# Side-chain replacements in a nanobody designed against a DUF3768 domain-containing protein

The target is a DUF3768 domain-containing protein from an uncultured Tateyamaria species.

Target sequence: MRATARTDTRQPEYINCPVERQLIADQNDLFRRAWPLAPMLGRFKMASDIAARSGEFQLACLEAVRHYDNFTLDTDLQGTHRTGAFKVEGETVCFEISLLDETYKNRSAAPADLGKTRRVLTIYSPQDL

Starting nanobody, numbered sequentially rather than by an antibody scheme: EVQLQESGGGLVQAGGSLRLSCAASGRTSGIIIVGWFRQAPGKEREFVAEISGLVDLTYYADSVKGRFTISRDNAKNTVYLQMNSLKPEDTAVYYCAALSVDKELKAYWGQGTQVTVSS

Co-folded model of the target and the binder:
């Protein structure tokens, strides 16, 4: 029996529970689309190569992150919409979302709980690695 | 491209320990996330643990928290999964996966290593 596509009916684990996985994915989408208008959800940052680029390049990166919807199992291993990659001016740019606690110092113990989770979205290029 | 080779699987009694290794080769400089997944017969593949090198954070499935530890050795391009207090429910094929970026972000998968925990 199936509940919905890509769902898992086993006991609730925040990543392996299909309901919680989808909730985390939805919250990651909300965060990307709402920033900077919801600063208590998290922060954006740019790694060194991106931070050194022109303002126009950086704005294009922010717009691409905001509109990004090309999540696949081959590029987003857990299916939580935490990673992606796009092109700006022909160059590859990536993002990764970290799920942290309210202090930003430790991983979230309850990633699906929006009130207890803070997000850091890092925009980076292959040169930043 | 990246090649991943898992090792360290085997048969172990409940309560025992195993350490899995995932050795990466090829164009390893772009690897940003390495994760472990597992699949038991007749079940969907499930997340076990991951480590992000970009932000140096680890994540674990609730079913393995406190028992499993993921770590890495960058000099050897190898990620480890230390599995302690093993239970029969941990029986599965364990797969290593890496997200790597070159021209695009892409996932690479190992071929899997069998872990069998007998009661």
């Amino acid at each position: 029996m199936r509940a919905t596509a890509r769902t898992d009916t086993r006991q609730p684990e925040y990543i392996n529970c299909p309901v919680e996985r989808q909730l985390i994915a939805d919250q990651n989408d909300l965060f990307r689309r709402a920033w900077p208008l919801a600063p208590m959800l998290g922060r954006f940052k740019m790694a060194s190569d991106i931070a050194a680029r022109s303002g126009e390049f950086q704005l294009a990166c922010l717009e691409a992150v905001r509109h990004y919807d090309n999540f696949t199992l081959d590029t987003d291993l857990q299916g939580t919409h935490r990673t992606g990659a796009f092109k700006v001016e022909g160059e590859t740019v990536c993002f990764e979302i970290s799920l942290l606690d309210e202090t930003y110092k430790n991983r979230s113990a309850a990633p699906a709980d929006l009130g207890k989770t803070r997000r850091v979205l890092t925009i980076y290029s292959p040169q930043d690695l | 491209e990246v090649q991943l080779q898992e090792s360290g699987g085997g048969l172990v009694q409940a309560g025992g320990s195993l350490r899995l290794s995932c050795a990466a080769s090829g164009r390893t400089s772009g690897i940003i996330i390495v994760g472990w997944f597992r699949q038991a017969p007749g079940k969907e593949r499930e997340f076990v643990a991951e480590i992000s090198g970009l932000v140096d954070l680890t994540y674990y499935a609730d079913s393995v928290k406190g028992r499993f530890t993921i770590s890495r050795d960058n000099a050897k391009n190898t990620v480890y999964l230390q599995m302690n207090s093993l239970k029969p429910e941990d029986t599965a094929v364990y797969y290593c996966a890496a997200l790597s970026v070159d021209k695009e972000l892409k996932a690479y998968w190992g071929q899997g290593t069998q872990v069998t925990v007998s009661s």

All structures and effects described here come from computation, not from experiment.

## 1. Asp102→Tyr

The replacement Asp102→Tyr in the binder's CDR3 scores below the starting design, which remains the current lead. A small acidic side chain gives way to an aromatic one, but neither design is placed reliably on the target, so no contact explains the difference.

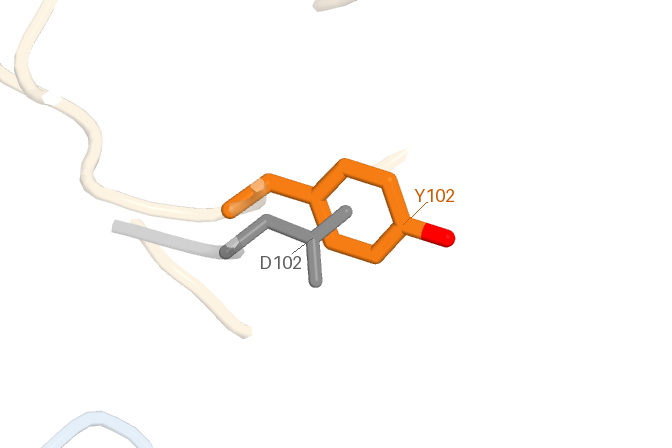
Close-up of Asp102→Tyr, with the old side chain gray and the new one orange; target residues, blue in these views, are too distant to appear here. Throughout, dashed lines are the polar contacts of just the one model drawn; the text follows the consensus of the predictions, so the two can differ.

## 2. Gly30→Ser and Thr58→Ser

Combining Gly30→Ser in CDR1 with Thr58→Ser in CDR2 is predicted to be damaging. The first restricts a flexible backbone position and the second removes a methyl group. The binding mode stays uncertain, and the two effects cannot be separated.

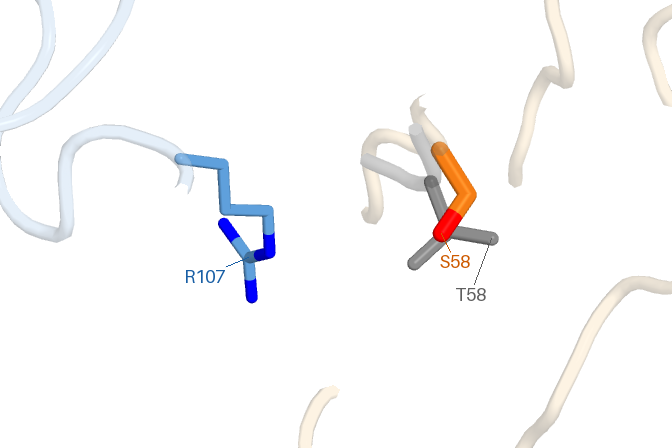
Close-up of Thr58→Ser with target Arg107.

## 3. Ala107→Thr

With Ala107→Thr in CDR3, the nanobody is less likely to bind, by the model. Threonine adds a hydroxyl and a branch next to the backbone, but without a dependable pose the decline cannot be traced to the interface.

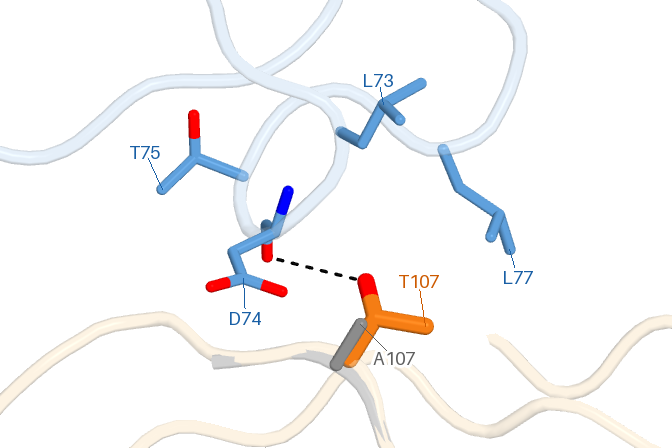
Close-up of Ala107→Thr with target Leu73, Asp74, Thr75 and Leu77.

## 4. Ser29→Gly and Tyr59→Arg

The variant carrying Ser29→Gly in CDR1 and Tyr59→Arg in CDR2 scores below the current lead. It adds backbone freedom to one loop and trades an aromatic ring for a positive charge in the other. Its placement remains unresolved, and neither replacement can be singled out.

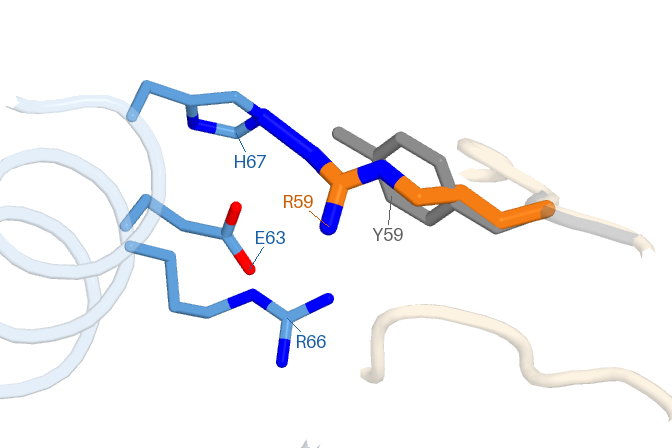
Close-up of Tyr59→Arg, with the old binder laid onto the new pose, showing target Glu63, Arg66 and His67.

## 5. Val55→Ser

Val55→Ser in CDR2 is predicted to be tolerated, scoring about level with the current lead. Exchanging this hydrophobic side chain for a small polar one does not settle the nanobody on the target, and valine is kept.

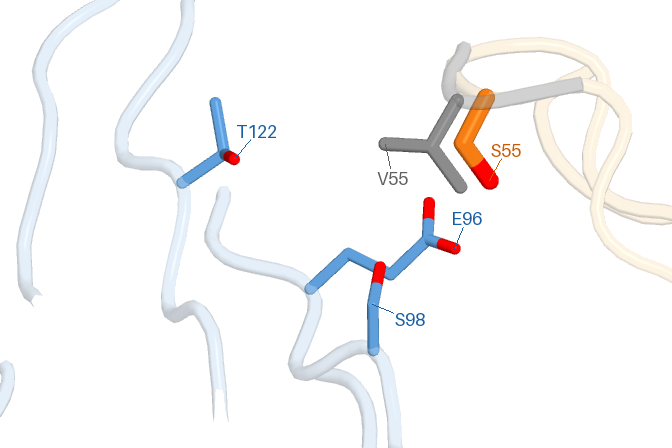
Close-up of Val55→Ser with target Glu96, Ser98 and Thr122.

## 6. Ile32→Trp and Tyr59→Gln

Together, Ile32→Trp in CDR1 and Tyr59→Gln in CDR2 are predicted to be damaging. CDR1 gains considerable bulk while CDR2 loses a ring, and no trustworthy pose emerges to show which matters. The starting design is still the current lead.

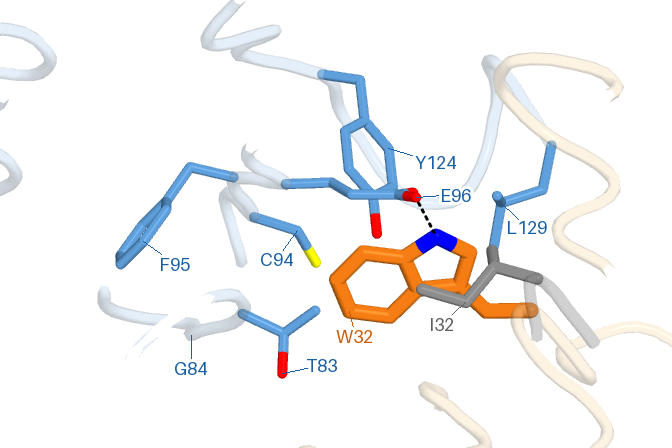
Close-up of Ile32→Trp with target residues including Cys94, Glu96, Tyr124 and Leu129.

## 7. Ile32→Ala

Ile32→Ala in CDR1 scores far above the starting design and becomes the current lead. The nanobody now adopts a well-defined pose, with the methyl group of Ala32 resting against Leu129, the target's C-terminal residue.

One small contact seems insufficient for so large a gain. More plausibly, isoleucine is too bulky here, and trimming it lets the surrounding loops reach the target. The poor showing of the tryptophan-containing variant fits this reading, although that variant carries a second replacement.

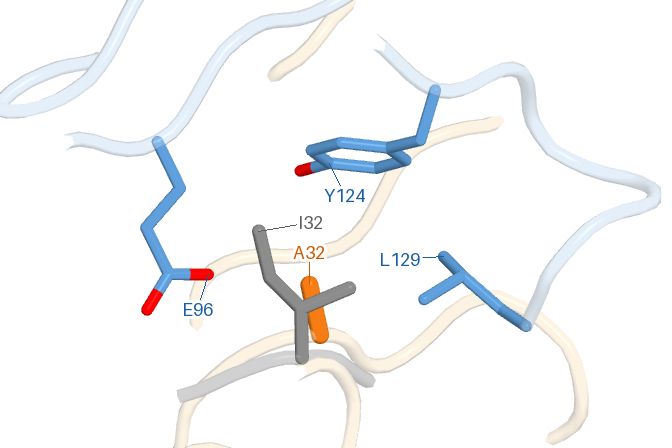
Close-up of Ile32→Ala with target Glu96, Tyr124 and Leu129.

## 8. Lys103→Pro

Lys103→Pro in CDR3 makes binding less likely, by the model, and is not adopted. The backbone of Lys103 hydrogen-bonds to target Lys87 and Thr92, whereas proline keeps only the bond to Thr92. Elsewhere, binder Phe47 loses its packing against target Ile15, and binder Trp109 against target Leu77. Proline restricts the backbone and lacks an amide hydrogen, so it may alter how the loop sits.

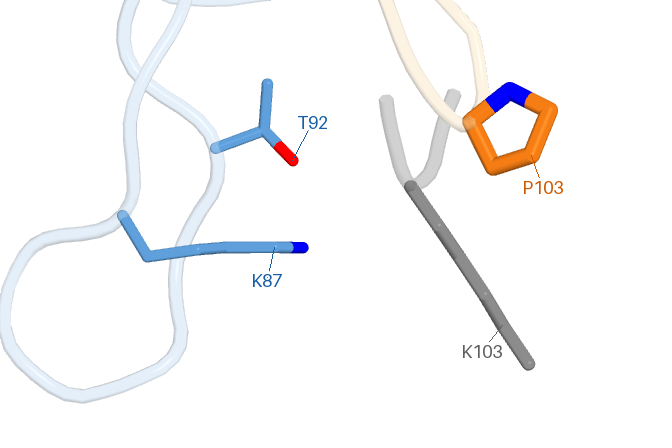
Close-up of Lys103→Pro with target Lys87 and Thr92.

## 9. Glu50→Ser

Glu50→Ser in CDR2 is predicted to be severely damaging. Glu50 forms a hydrogen bond with Gln78 and a salt bridge with Arg82, both in a target loop. Serine retains the hydrogen bond but, being short and neutral, cannot supply the charge pair.

Binder Thr58 gains a backbone hydrogen bond to target Arg107, and binder Tyr60 and Val101 gain packing against target Pro12 and Leu129, respectively. These additions do not compensate, which suggests that the salt bridge is a major anchor. Glutamate stays.

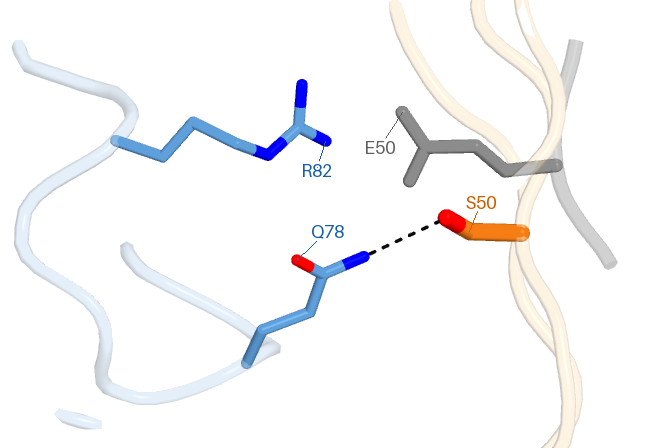
Close-up of Glu50→Ser with target Gln78 and Arg82.

## 10. Thr58→Tyr and Ala97→Trp

Introducing Thr58→Tyr in CDR2 with Ala97→Trp in CDR3 gives a variant that scores far below the current lead. Beforehand, Thr58 only grazes target Arg107, and Ala97 lies lightly against target Leu77. With both aromatic side chains present, the pose is no longer reliable. A light contact need not mean spare room, and crowding is a possible cause, though either replacement could be responsible.

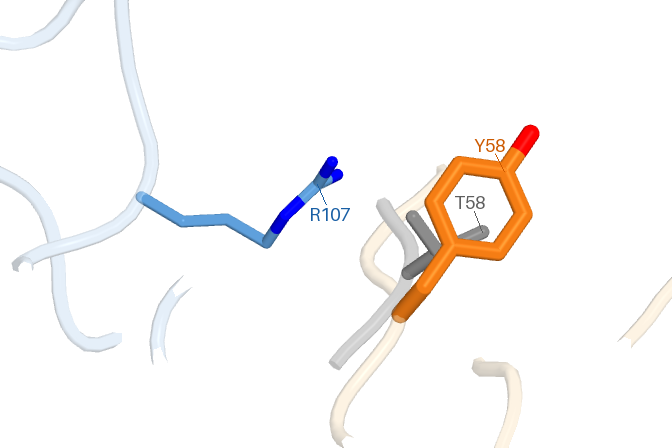
Close-up of Thr58→Tyr with target Arg107.

## 11. Ala32→Gly and Leu99→Met

With Ala32→Gly in CDR1 and Leu99→Met in CDR3, the nanobody is much less likely to bind, by the model. Glycine has no methyl group and keeps only a marginal contact with target Leu129. Binder Leu99 packs against target Thr75, Leu77 and Thr83, while the more flexible methionine misses Thr83.

The pose also moves, and binder Phe47 switches from target Ile15 to Tyr14. Packing thins at both replaced positions, so the loss cannot be assigned to just one. Neither is retained.

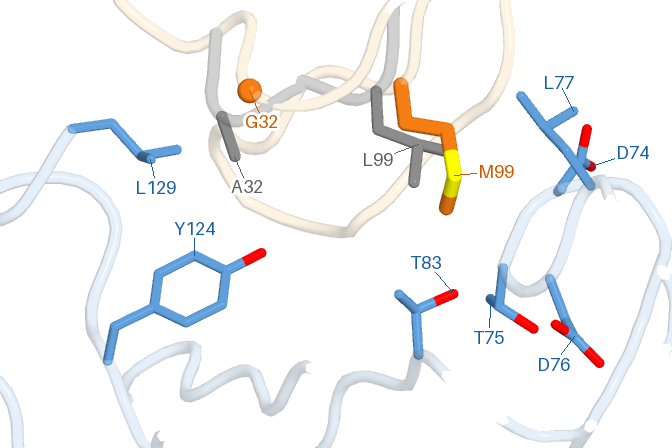
Close-up of Leu99→Met and Ala32→Gly with target residues including Thr75, Leu77, Thr83 and Leu129.

## 12. Val101→Thr

Val101→Thr in CDR3 scores below the current lead. Valine lies against Cys94 on a target strand and Pro126 in a target helix. The similarly shaped threonine keeps both and adds target Leu129, while binder Leu105 picks up target Thr83. The likely drawback is chemical: a hydroxyl among these nonpolar side chains gives up water without an evident hydrogen-bond partner.

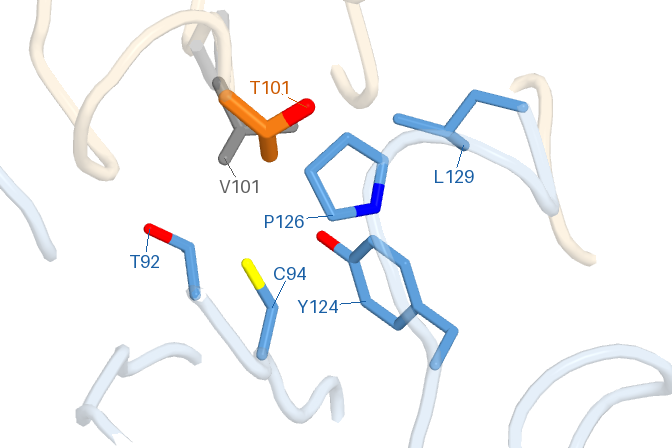
Close-up of Val101→Thr with target Thr92, Cys94, Tyr124, Pro126 and Leu129.

## 13. Asp102→Tyr and Lys103→Pro

The adjacent CDR3 replacements Asp102→Tyr and Lys103→Pro are predicted to be advantageous together, and both enter the current lead. Asp102 brushes target Thr92 and Pro126, whereas tyrosine has no persistent partner in this variant. Pro103 gives up the lysine's backbone hydrogen bonds to target Lys87 and Thr92, remaining only in slight contact with Thr92. Binder Val101 gains target Leu129, and binder Trp109 loses target Leu77.

These contacts do not readily explain the gain. Proline alone scores below the same parent, and tyrosine alone fares poorly in the starting design, which lacks a defined pose. The proline's effect thus depends on its neighbor, perhaps through the shape of the loop.

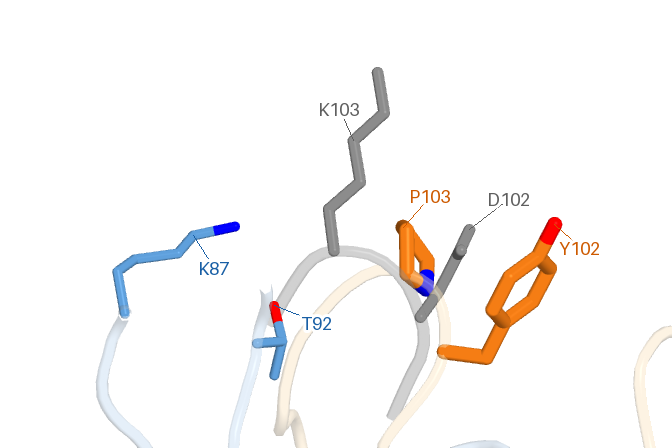
Close-up of Lys103→Pro and Asp102→Tyr with target Lys87 and Thr92.

## 14. Ala107→Thr

Ala107→Thr, now made in the current lead's CDR3, is predicted to be strongly damaging. Alanine packs against Asp74 in a target loop, and their backbones share a hydrogen bond. Threonine preserves this arrangement, adds a hydrogen bond to the Asp74 backbone and reaches target Leu77. However, binder Tyr59 loses its packing against target Arg82. The extra bulk may disturb the wider fit, outweighing the local additions.

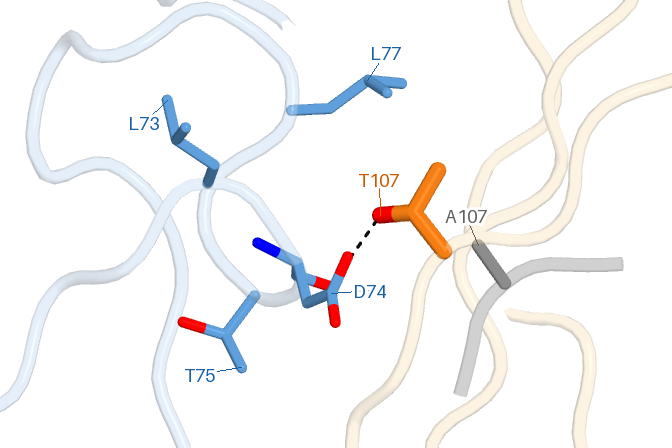
Close-up of Ala107→Thr with target Leu73, Asp74, Thr75 and Leu77.

## 15. Leu105→Ile

The CDR3 replacement Leu105→Ile leaves the nanobody less likely to bind, by the model. Leucine covers target Thr75 and the strand residues Gly84 and Ala85, and isoleucine adds Thr83. Packing is lost elsewhere, between binder Glu46 and target Asn16, binder Tyr59 and target Arg82, and binder Val101 and target Leu129. Since the two side chains are isomers, the position of the branch probably matters more than hydrophobicity. Leucine is kept.

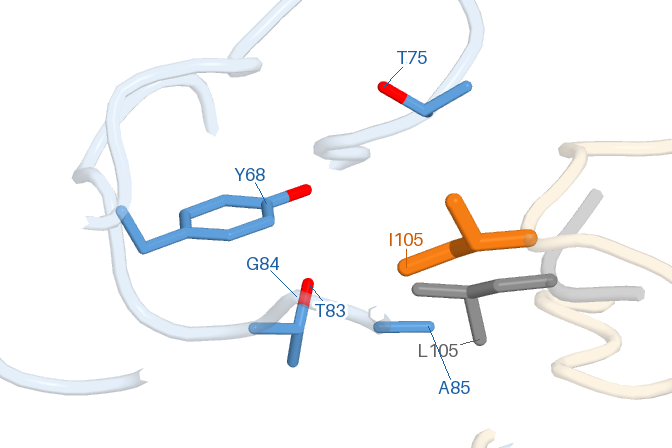
Close-up of Leu105→Ile with target Tyr68, Thr75, Thr83, Gly84 and Ala85.

## 16. Gly53→Phe

Gly53→Phe in CDR2 scores above the current lead and is carried forward. Neither glycine nor phenylalanine makes a lasting contact with the target, but the neighboring binder residue Leu54 gains packing against Glu96 on a target strand. The benefit appears indirect: replacing a flexible glycine may steady CDR2 in a shape that presents Leu54 better.

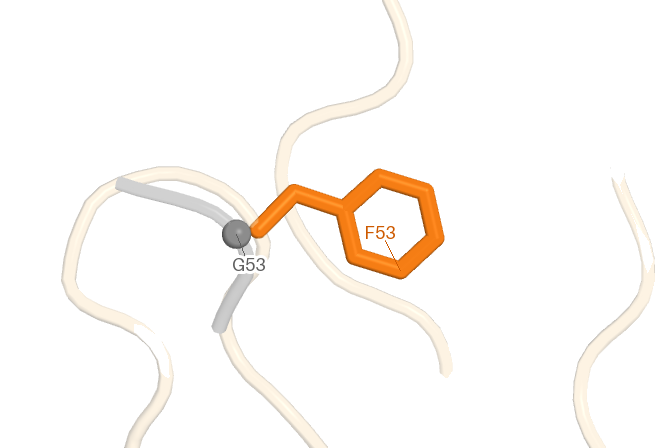
Close-up of Gly53→Phe, with no target residue near enough to be drawn.

## 17. Leu99→Trp

With Leu99→Trp in CDR3, the variant scores far below the current lead. Tryptophan maintains the leucine's packing against target Thr75, Leu77 and Thr83 and adds hydrogen bonds to the backbone of target Asp74 and Thr75. Meanwhile, binder Leu54, Ala97 and Val101 lose contact with target Glu96, Leu77 and Leu129, respectively. The large ring may prop the surfaces apart. Together with the methionine-containing variant, this suggests a site that suits leucine's size and shape.

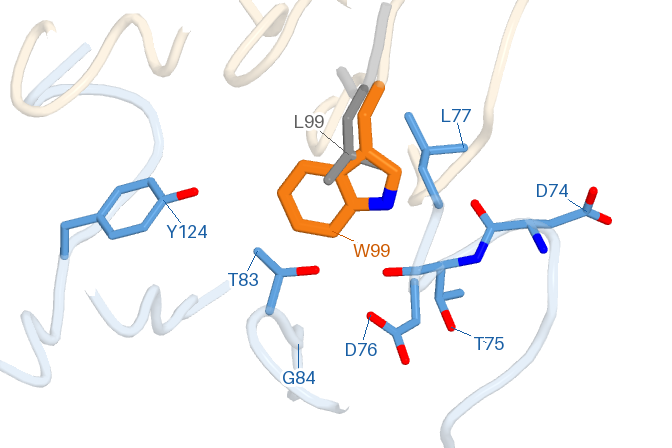
Close-up of Leu99→Trp with target residues including Asp74, Thr75, Leu77 and Thr83.

## 18. Ala107→Met

Ala107→Met in CDR3 makes binding far less likely, by the model, and is not adopted. Methionine keeps the packing and backbone hydrogen bond with target Asp74 and extends to target Leu77. Binder Tyr59 gains target Arg107, but binder Ala97 loses target Leu77 and binder Val101 loses target Leu129. Both polar threonine and nonpolar methionine reach Leu77 and score poorly, pointing to size as the probable constraint.

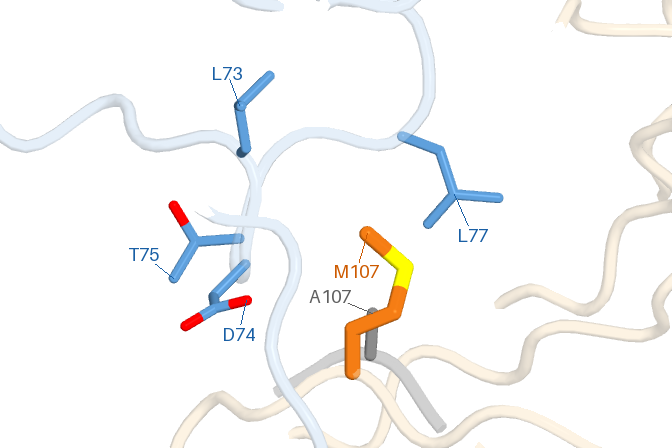
Close-up of Ala107→Met with target Leu73, Asp74, Thr75 and Leu77.

## The resulting design and what the target favors

The best design is variant 16, which carries Ile32→Ala, Gly53→Phe, Asp102→Tyr and Lys103→Pro. It scores far above the start and has a confidently predicted interface.

Final sequence: EVQLQESGGGLVQAGGSLRLSCAASGRTSGIAIVGWFRQAPGKEREFVAEISFLVDLTYYADSVKGRFTISRDNAKNTVYLQMNSLKPEDTAVYYCAALSVYPELKAYWGQGTQVTVSS

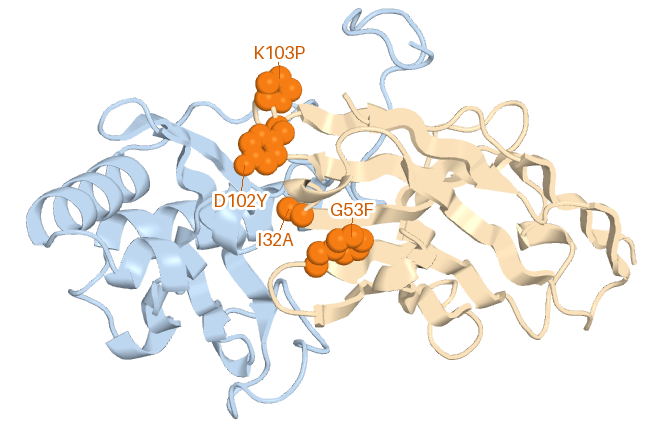
The whole final complex, with the target pale blue, the binder pale orange and side chains that differ from the start as orange spheres.

The predictions favor a close fit to the target loop spanning Asp74 to Arg82. On the binder, this calls for an acidic Glu50 to pair with target Arg82 and Gln78, and a small Ala107 whose backbone bonds to target Asp74. Binder Leu99 suits the patch formed by target Thr75, Leu77 and Thr83, and binder Leu105 suits target Thr75, Gly84 and Ala85. Binder Ala97 and framework Phe37 also meet target Leu77, while framework Glu46 and Phe47 engage target Asn16.

Around target Cys94, Tyr124, Pro126 and Leu129, the model prefers compact nonpolar side chains, namely binder Ala32 and Val101. Binder Leu54 also packs here, and binder Tyr102 rests against target Pro126 in the final complex. Target Glu96 hydrogen-bonds with binder Ser52. Phe53 and the Tyr102–Pro103 pair appear to help mainly through loop shape.

The predictions disfavor extra bulk at binder positions 32, 99 and 107, a hydroxyl at 101, an altered branch at 105 and loss of the charge at 50. Added contacts at one position are no advantage in these models when they come at the expense of the fit elsewhere.